# Substitutions in a nanobody designed against LA_2151

The target was the uncharacterized protein LA_2151 from *Leptospira interrogans* serogroup Icterohaemorrhagiae serovar Lai.

Target sequence: MKAGVAPNGRPYQVLIAENSRFQAKQLAQILESEGYQVIGFAENGKELVKLYDEHRLVDLITLDLNLPVMDGYATFFEIKGKGVLPRIVIVSEENTPAVLKNLIDEGAMDYIPKPIKREKILEKVNAAIKKVPKV

Starting nanobody, numbered sequentially along the chain: EVQLVESGGGVVQPGGSLRLSCAASGFELRYFQMSWVRQAPGKGPEWVSSILSARDLTLYADSVKGRFTISRDNSKNTLYLQMNSLRPEDTALYYCARDSLNSKSLLSKYSSQGTLVTVSS

Here is the predicted structure of the unmutated complex.
Amino acid sequence: MKAGVAPNGRPYQVLIAENSRFQAKQLAQILESEGYQVIGFAENGKELVKLYDEHRLVDLITLDLNLPVMDGYATFFEIKGKGVLPRIVIVSEENTPAVLKNLIDEGAMDYIPKPIKREKILEKVNAAIKKVPKV
Amino acid sequence: EVQLVESGGGVVQPGGSLRLSCAASGFELRYFQMSWVRQAPGKGPEWVSSILSARDLTLYADSVKGRFTISRDNSKNTLYLQMNSLRPEDTALYYCARDSLNSKSLLSKYSSQGTLVTVSS
């Protein structure tokens, strides 16, 4: 059974927040190859918040920190402020240990460095989907 | 449309203080990581300090820790750098930028022109 499919046969649902349409499609293809269902794309932080409000039962969000309108750091805390924090995996060129540690301490499941590599994405997302969402 | 305008530079003696301001327009400052960067004569740019877009997380270069304080006033859409115990080696052109610590070229293109700080006796 593919890692993106729950034991009951339901595909895990994913939202992708990424400014680059090309990179968003690359990420979606990688996740879909493992059975994940990408149910939406956000090109900026405010779009992600709106999509999350429409899809509160989403299993996982991939969140780029470098987003226009409202950056991914602010976006993370906006979503966290809505109560139950979904599984969020950070996808970023960010390499400042203090910033990454802060996000993990605040409930992010993990982080994936750019440039996007299939093996790293699947390693981190497959691990994150097995964890219980933090509240 | 996006504009950053700084002020507050000047000449000050060693040990003195200055407060720099950076007024933002065309975007809400609170939604972005903001940084101060300086460039001393004949040297490349040096990151000084950043304030993150949430949780008031602030970061400082080792050379300024304990002497400089970054802050912002979201109601005025303005970023600040309080500089205390100034030293001659703090002499530089100071500018603010909207960017991330992993900056892509898109985010790094939003910076101010710079205000000169001169520390000399």

All structures and binding effects described here were predicted by computation, and none was measured in a laboratory.

## Round 1: Alanine 54 to asparagine

Changing alanine 54 to asparagine, in the nanobody's second binding loop, was predicted to weaken binding. Alanine lay against the target's Tyr73 and Phe77, whereas asparagine touched Ala74 instead. A polar amide probably suited this aromatic patch less well than a methyl group. The starting design remained the reference.

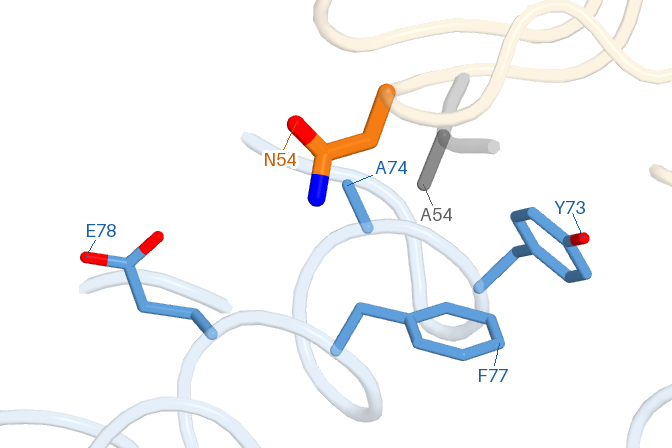
Alanine 54 (gray) to asparagine (orange), with target Tyr73, Ala74, Phe77 and Glu78 in blue. Throughout, dashed lines are the polar contacts of just the one model drawn; only those that persist from model to model count as bonds in the text.

## Round 2: Serine 108 to glycine

The substitution of serine 108 to glycine left predicted affinity essentially unchanged and was not kept. Neither residue made lasting contact with the target, and new contacts elsewhere brought no evident benefit.

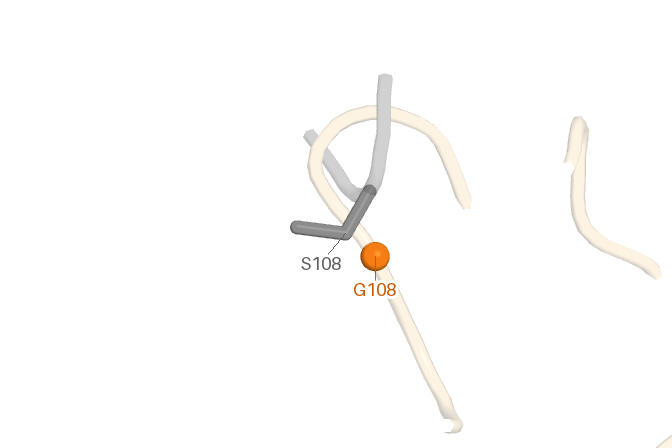
Serine 108 to glycine, with no target residue near enough to show.

## Round 3: Arginine 55 to glycine

On changing arginine 55 to glycine, computed binding went down. Arginine had rested against the target's Phe77 and formed a salt bridge with Glu106. Glycine, lacking a side chain, supplied neither interaction, and arginine stayed.

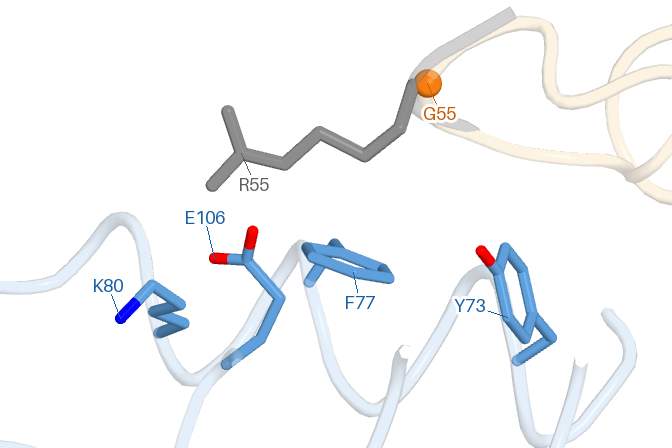
Arginine 55 to glycine, near target Phe77 and Glu106.

## Round 4: Serine 103 to arginine

In the third binding loop, serine 103 to arginine was predicted to boost binding. Serine had no persistent target contact, while arginine grazed the target's Glu93 and Glu94. Its positive charge may have complemented this acidic loop even without close pairing. This design became the reference.

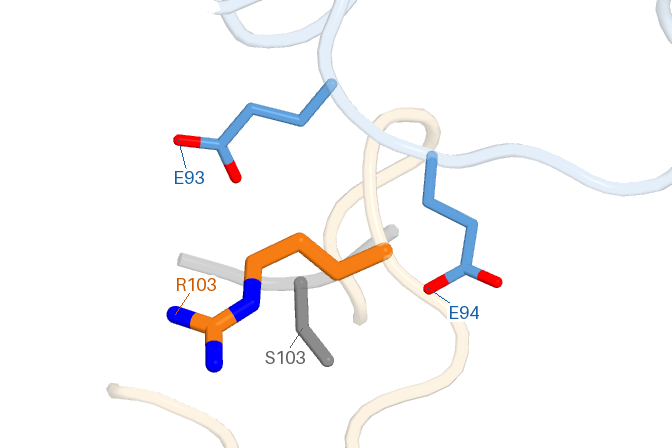
Serine 103 to arginine, beside target Glu93 and Glu94.

## Round 5: Arginine 55 to histidine

Changing arginine 55 to histidine left computed binding about level. Histidine lost the salt bridge to the target's Glu106 but, unlike glycine, still lay against Phe77. This suggested that covering the aromatic ring mattered more than the charge, although a new hydrogen bond from binder Asn102 to target Glu94 may have compensated. The reference kept arginine.

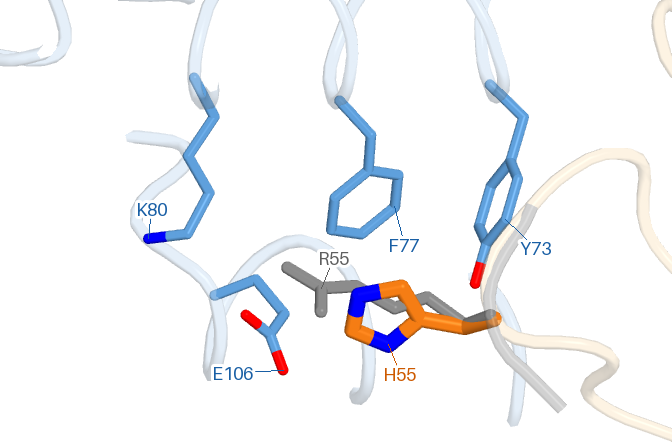
Arginine 55 to histidine, near target Phe77 and Glu106.

## Round 6: Asparagine 102 to serine

With the binder's asparagine 102 changed to serine, predicted affinity held steady. Packing against the target's Asn66 and Glu93 gave way to a hydrogen bond with the Glu94 backbone, and binder Arg103 gained a salt bridge to that glutamate. Gains and losses apparently balanced, and the substitution was not adopted.

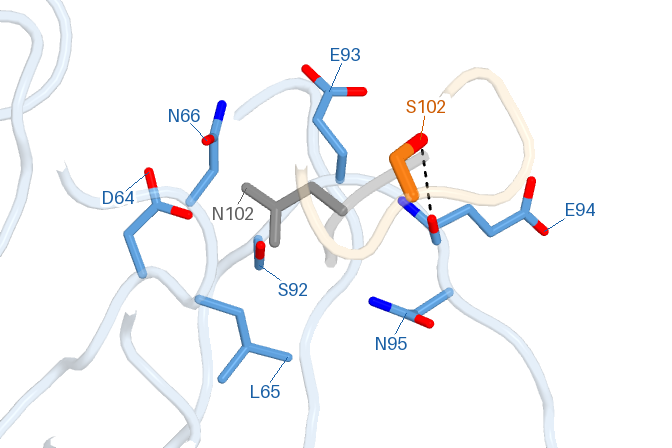
Binder asparagine 102 to serine, with target Asn66, Glu93 and Glu94.

## Round 7: Leucine 59 to isoleucine

Leucine 59 to isoleucine, just past the second loop, was expected to reduce affinity slightly. Both isomers only brushed the target's Thr96, Ala98 and Val99, so local contacts did not explain the difference. Farther away, binder Phe32 lost contact with target Asp71. Leucine was retained.

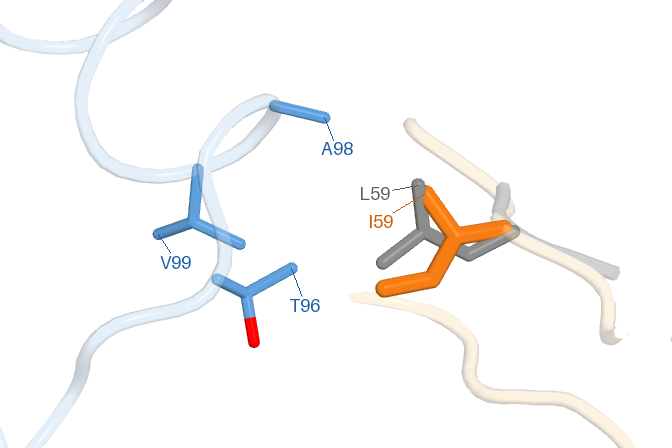
Leucine 59 to isoleucine, facing target Thr96, Ala98 and Val99.

## Round 8: Leucine 101 to histidine

Changing leucine 101 to histidine, in the third loop, was predicted to strengthen binding greatly. Leucine had offered only nonpolar contact with the target's Leu65 and Tyr73. Histidine fitted against Leu65, Asn66 and Glu94, hydrogen-bonded to Asp71, and made a backbone-to-backbone hydrogen bond with Glu94.

An imidazole ring can both pack and form hydrogen bonds, which probably suited a site combining hydrophobic and acidic residues. Binder Ser100 also gained a backbone hydrogen bond to target Asn66. His101 joined Arg103 in the reference.

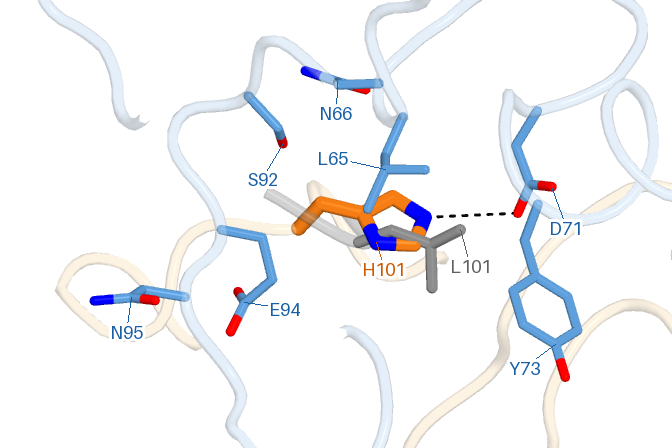
Leucine 101 to histidine, among target Leu65, Asn66, Asp71, Tyr73 and Glu94.

## Round 9: Phenylalanine 32 to leucine

After the first-loop substitution of phenylalanine 32 to leucine, predicted affinity rose slightly. Phenylalanine had touched the target's Pro68, Val69 and Asp71, but the smaller leucine reached only Asp71. Hydrogen bonds from binder Ser100 and Arg103 also disappeared, so the contacts did not account for the gain. Leu32 was carried into the reference.

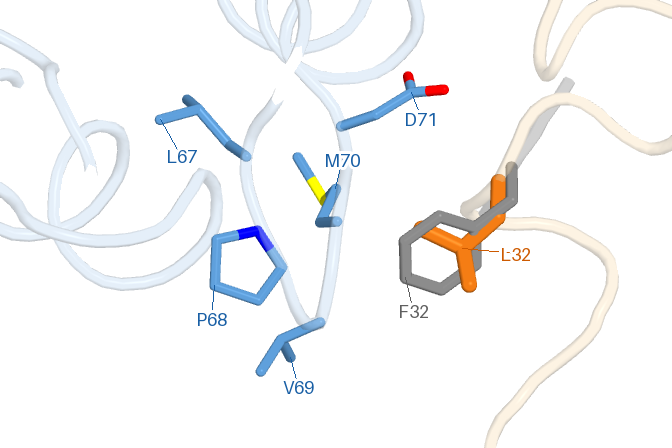
Phenylalanine 32 to leucine, beside target Pro68, Val69 and Asp71.

## Round 10: Histidine 101 to leucine

Reverting histidine 101 to leucine was predicted to diminish binding sharply. Leucine again met the target's Leu65 and Tyr73, and its backbone bonded to Asn66 and Asn95, but the hydrogen bonds to Asp71 and Glu94 were gone. Binder Arg55 and Leu57 also lost contacts. The result supported the inference that these acidic target residues favored a polar partner, and histidine stayed.

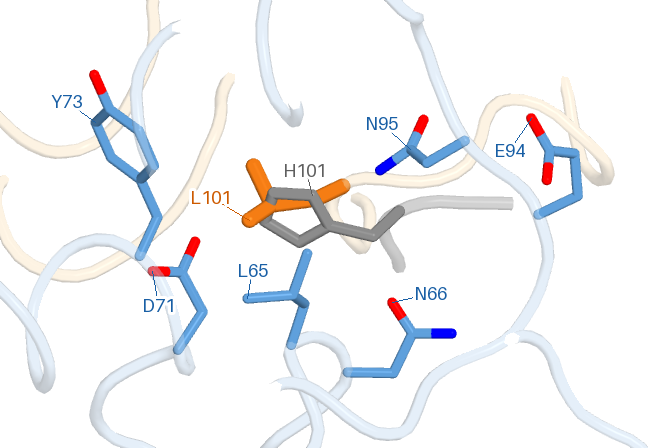
Histidine 101 to leucine, among target Leu65, Asp71, Tyr73 and Glu94.

## Round 11: Leucine 59 to asparagine

When leucine 59 was changed to asparagine, predicted affinity fell steeply. The light contact with the target's Thr96, Ala98 and Val99 vanished, as did the salt bridge from binder Arg55 and hydrogen bonds from binder His101 and Asn102. Leucine, which was kept, may have helped position both loops despite its small direct contact.

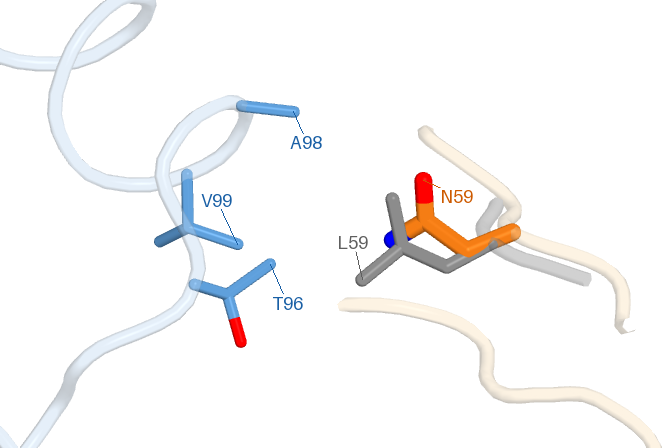
Leucine 59 to asparagine, facing target Thr96, Ala98 and Val99.

## Round 12: Alanine 54 to glycine

Alanine 54 to glycine was expected to reduce affinity and was set aside. Removing the methyl group ended the contact with the target's Tyr73 and Phe77 and may have loosened the loop. Together with round 1, this pointed to a site suited to a small nonpolar side chain.

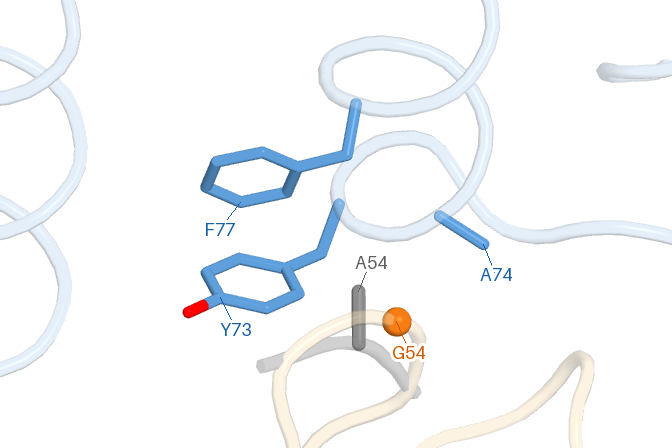
Alanine 54 to glycine, near target Tyr73, Ala74 and Phe77.

## Round 13: Leucine 57 to glutamine

With leucine 57 changed to glutamine in the second loop, computed binding went down sharply. Leucine had leaned on the target's Asn102, whereas glutamine hydrogen-bonded to that residue and to Tyr73. Binder Arg98 gained hydrogen bonds too, but His101 lost its bond to target Asp71. The new bonds perhaps failed to repay that loss and the cost of stripping water from an amide. The reference was unchanged.

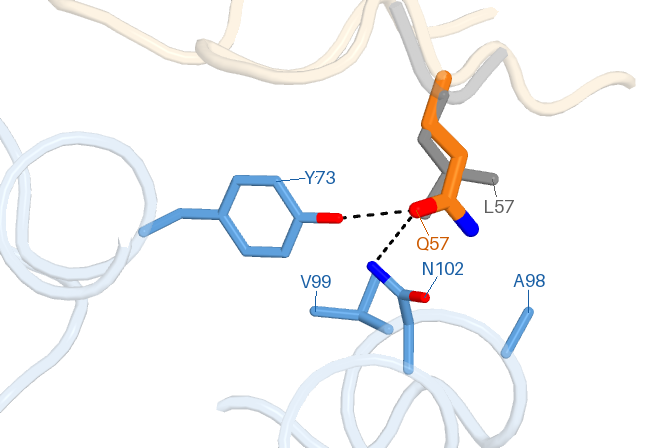
Leucine 57 to glutamine, with target Tyr73, Val99 and Asn102.

## Round 14: Arginine 55 to glycine

Arginine 55 to glycine, repeated on the updated reference, was predicted to weaken binding severely. Contacts with the target's Phe77 and Glu106 disappeared as before. This time binder His101 also lost its hydrogen bonds to target Glu94, and binder Leu57 shifted from target Asn102 to Val99, which might explain the larger penalty. Arginine again stayed.

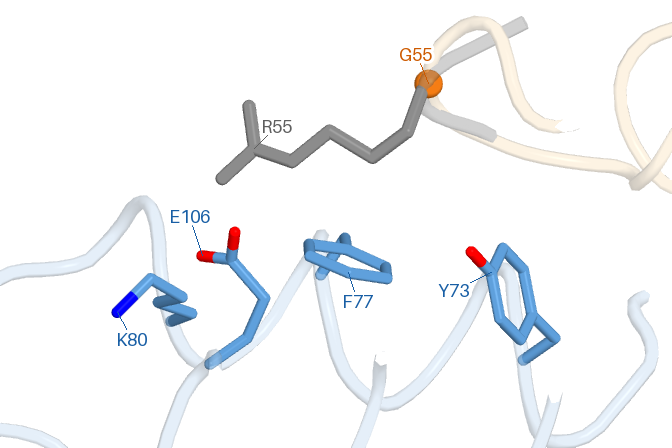
Arginine 55 to glycine, with target Tyr73, Phe77, Lys80 and Glu106.

## Round 15: Serine 100 to asparagine

Changing serine 100 to asparagine was predicted to diminish binding, so serine was kept. Serine had only skimmed the target's Asn66, while asparagine bonded to it through the backbone and neighboring His101 gained contact with it. These added contacts left the decline unexplained.

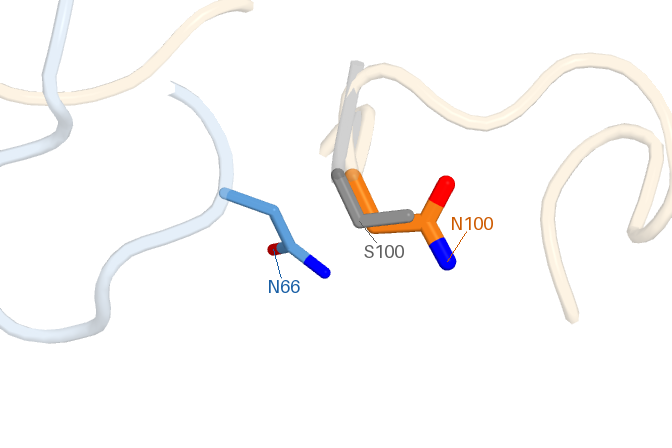
Serine 100 to asparagine, beside target Asn66.

## Round 16: Tyrosine 31 to asparagine

On changing tyrosine 31 to asparagine in the first loop, predicted affinity fell. Asparagine preserved the backbone hydrogen bond with the target's Asp71 and the contact with Met70, but no longer reached Lys46. The larger aromatic side chain was probably better able to span this surface, and it was retained.

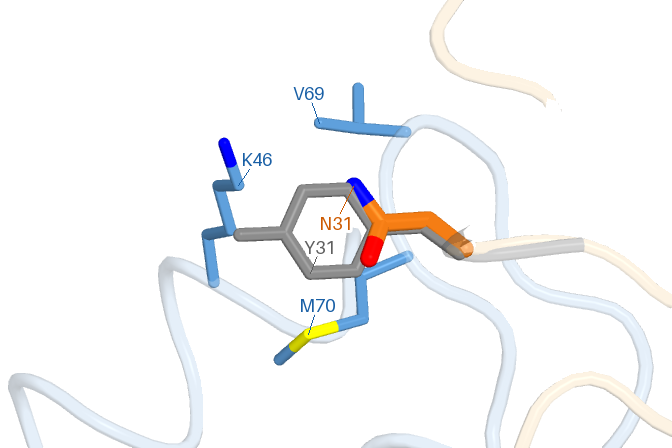
Tyrosine 31 to asparagine, near target Lys46, Val69 and Met70.

## The final design and what the target favored

The best design was the reference from round 9, combining phenylalanine 32 to leucine, leucine 101 to histidine and serine 103 to arginine. Together these substitutions were expected to enhance affinity greatly over the start, and the interface was modelled with confidence.

Final sequence: EVQLVESGGGVVQPGGSLRLSCAASGFELRYLQMSWVRQAPGKGPEWVSSILSARDLTLYADSVKGRFTISRDNSKNTLYLQMNSLRPEDTALYYCARDSHNRKSLLSKYSSQGTLVTVSS

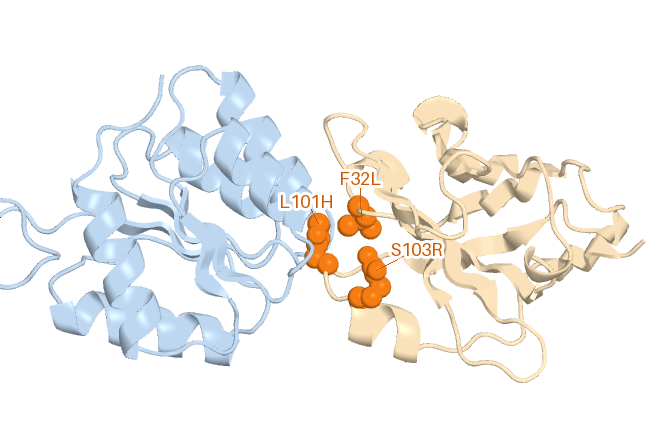
The final complex, with the target pale blue, the binder pale orange and the substituted side chains as orange spheres.

In the third loop, the predictions strongly favored histidine over leucine at position 101, where it packed against the target's Leu65 and hydrogen-bonded to Asp71 and Glu94. They also favored a positive side chain at position 103, near the target's Glu93 and Glu94. Target Asp71 was a hub, accepting or sharing further hydrogen bonds with binder Tyr31, Gln33 and Ser53.

In the first loop, the predictions preferred aromatic Tyr31 and, slightly, Leu32. In and around the second, they preferred a small nonpolar residue at 54 against the target's Tyr73 and Phe77, a side chain at 55 large enough to cover Phe77, and leucines at 57 and 59. They argued against glycine at 54 or 55 and against the amide side chains tried at 31, 54, 57, 59 and 100, even where those substitutions added hydrogen bonds.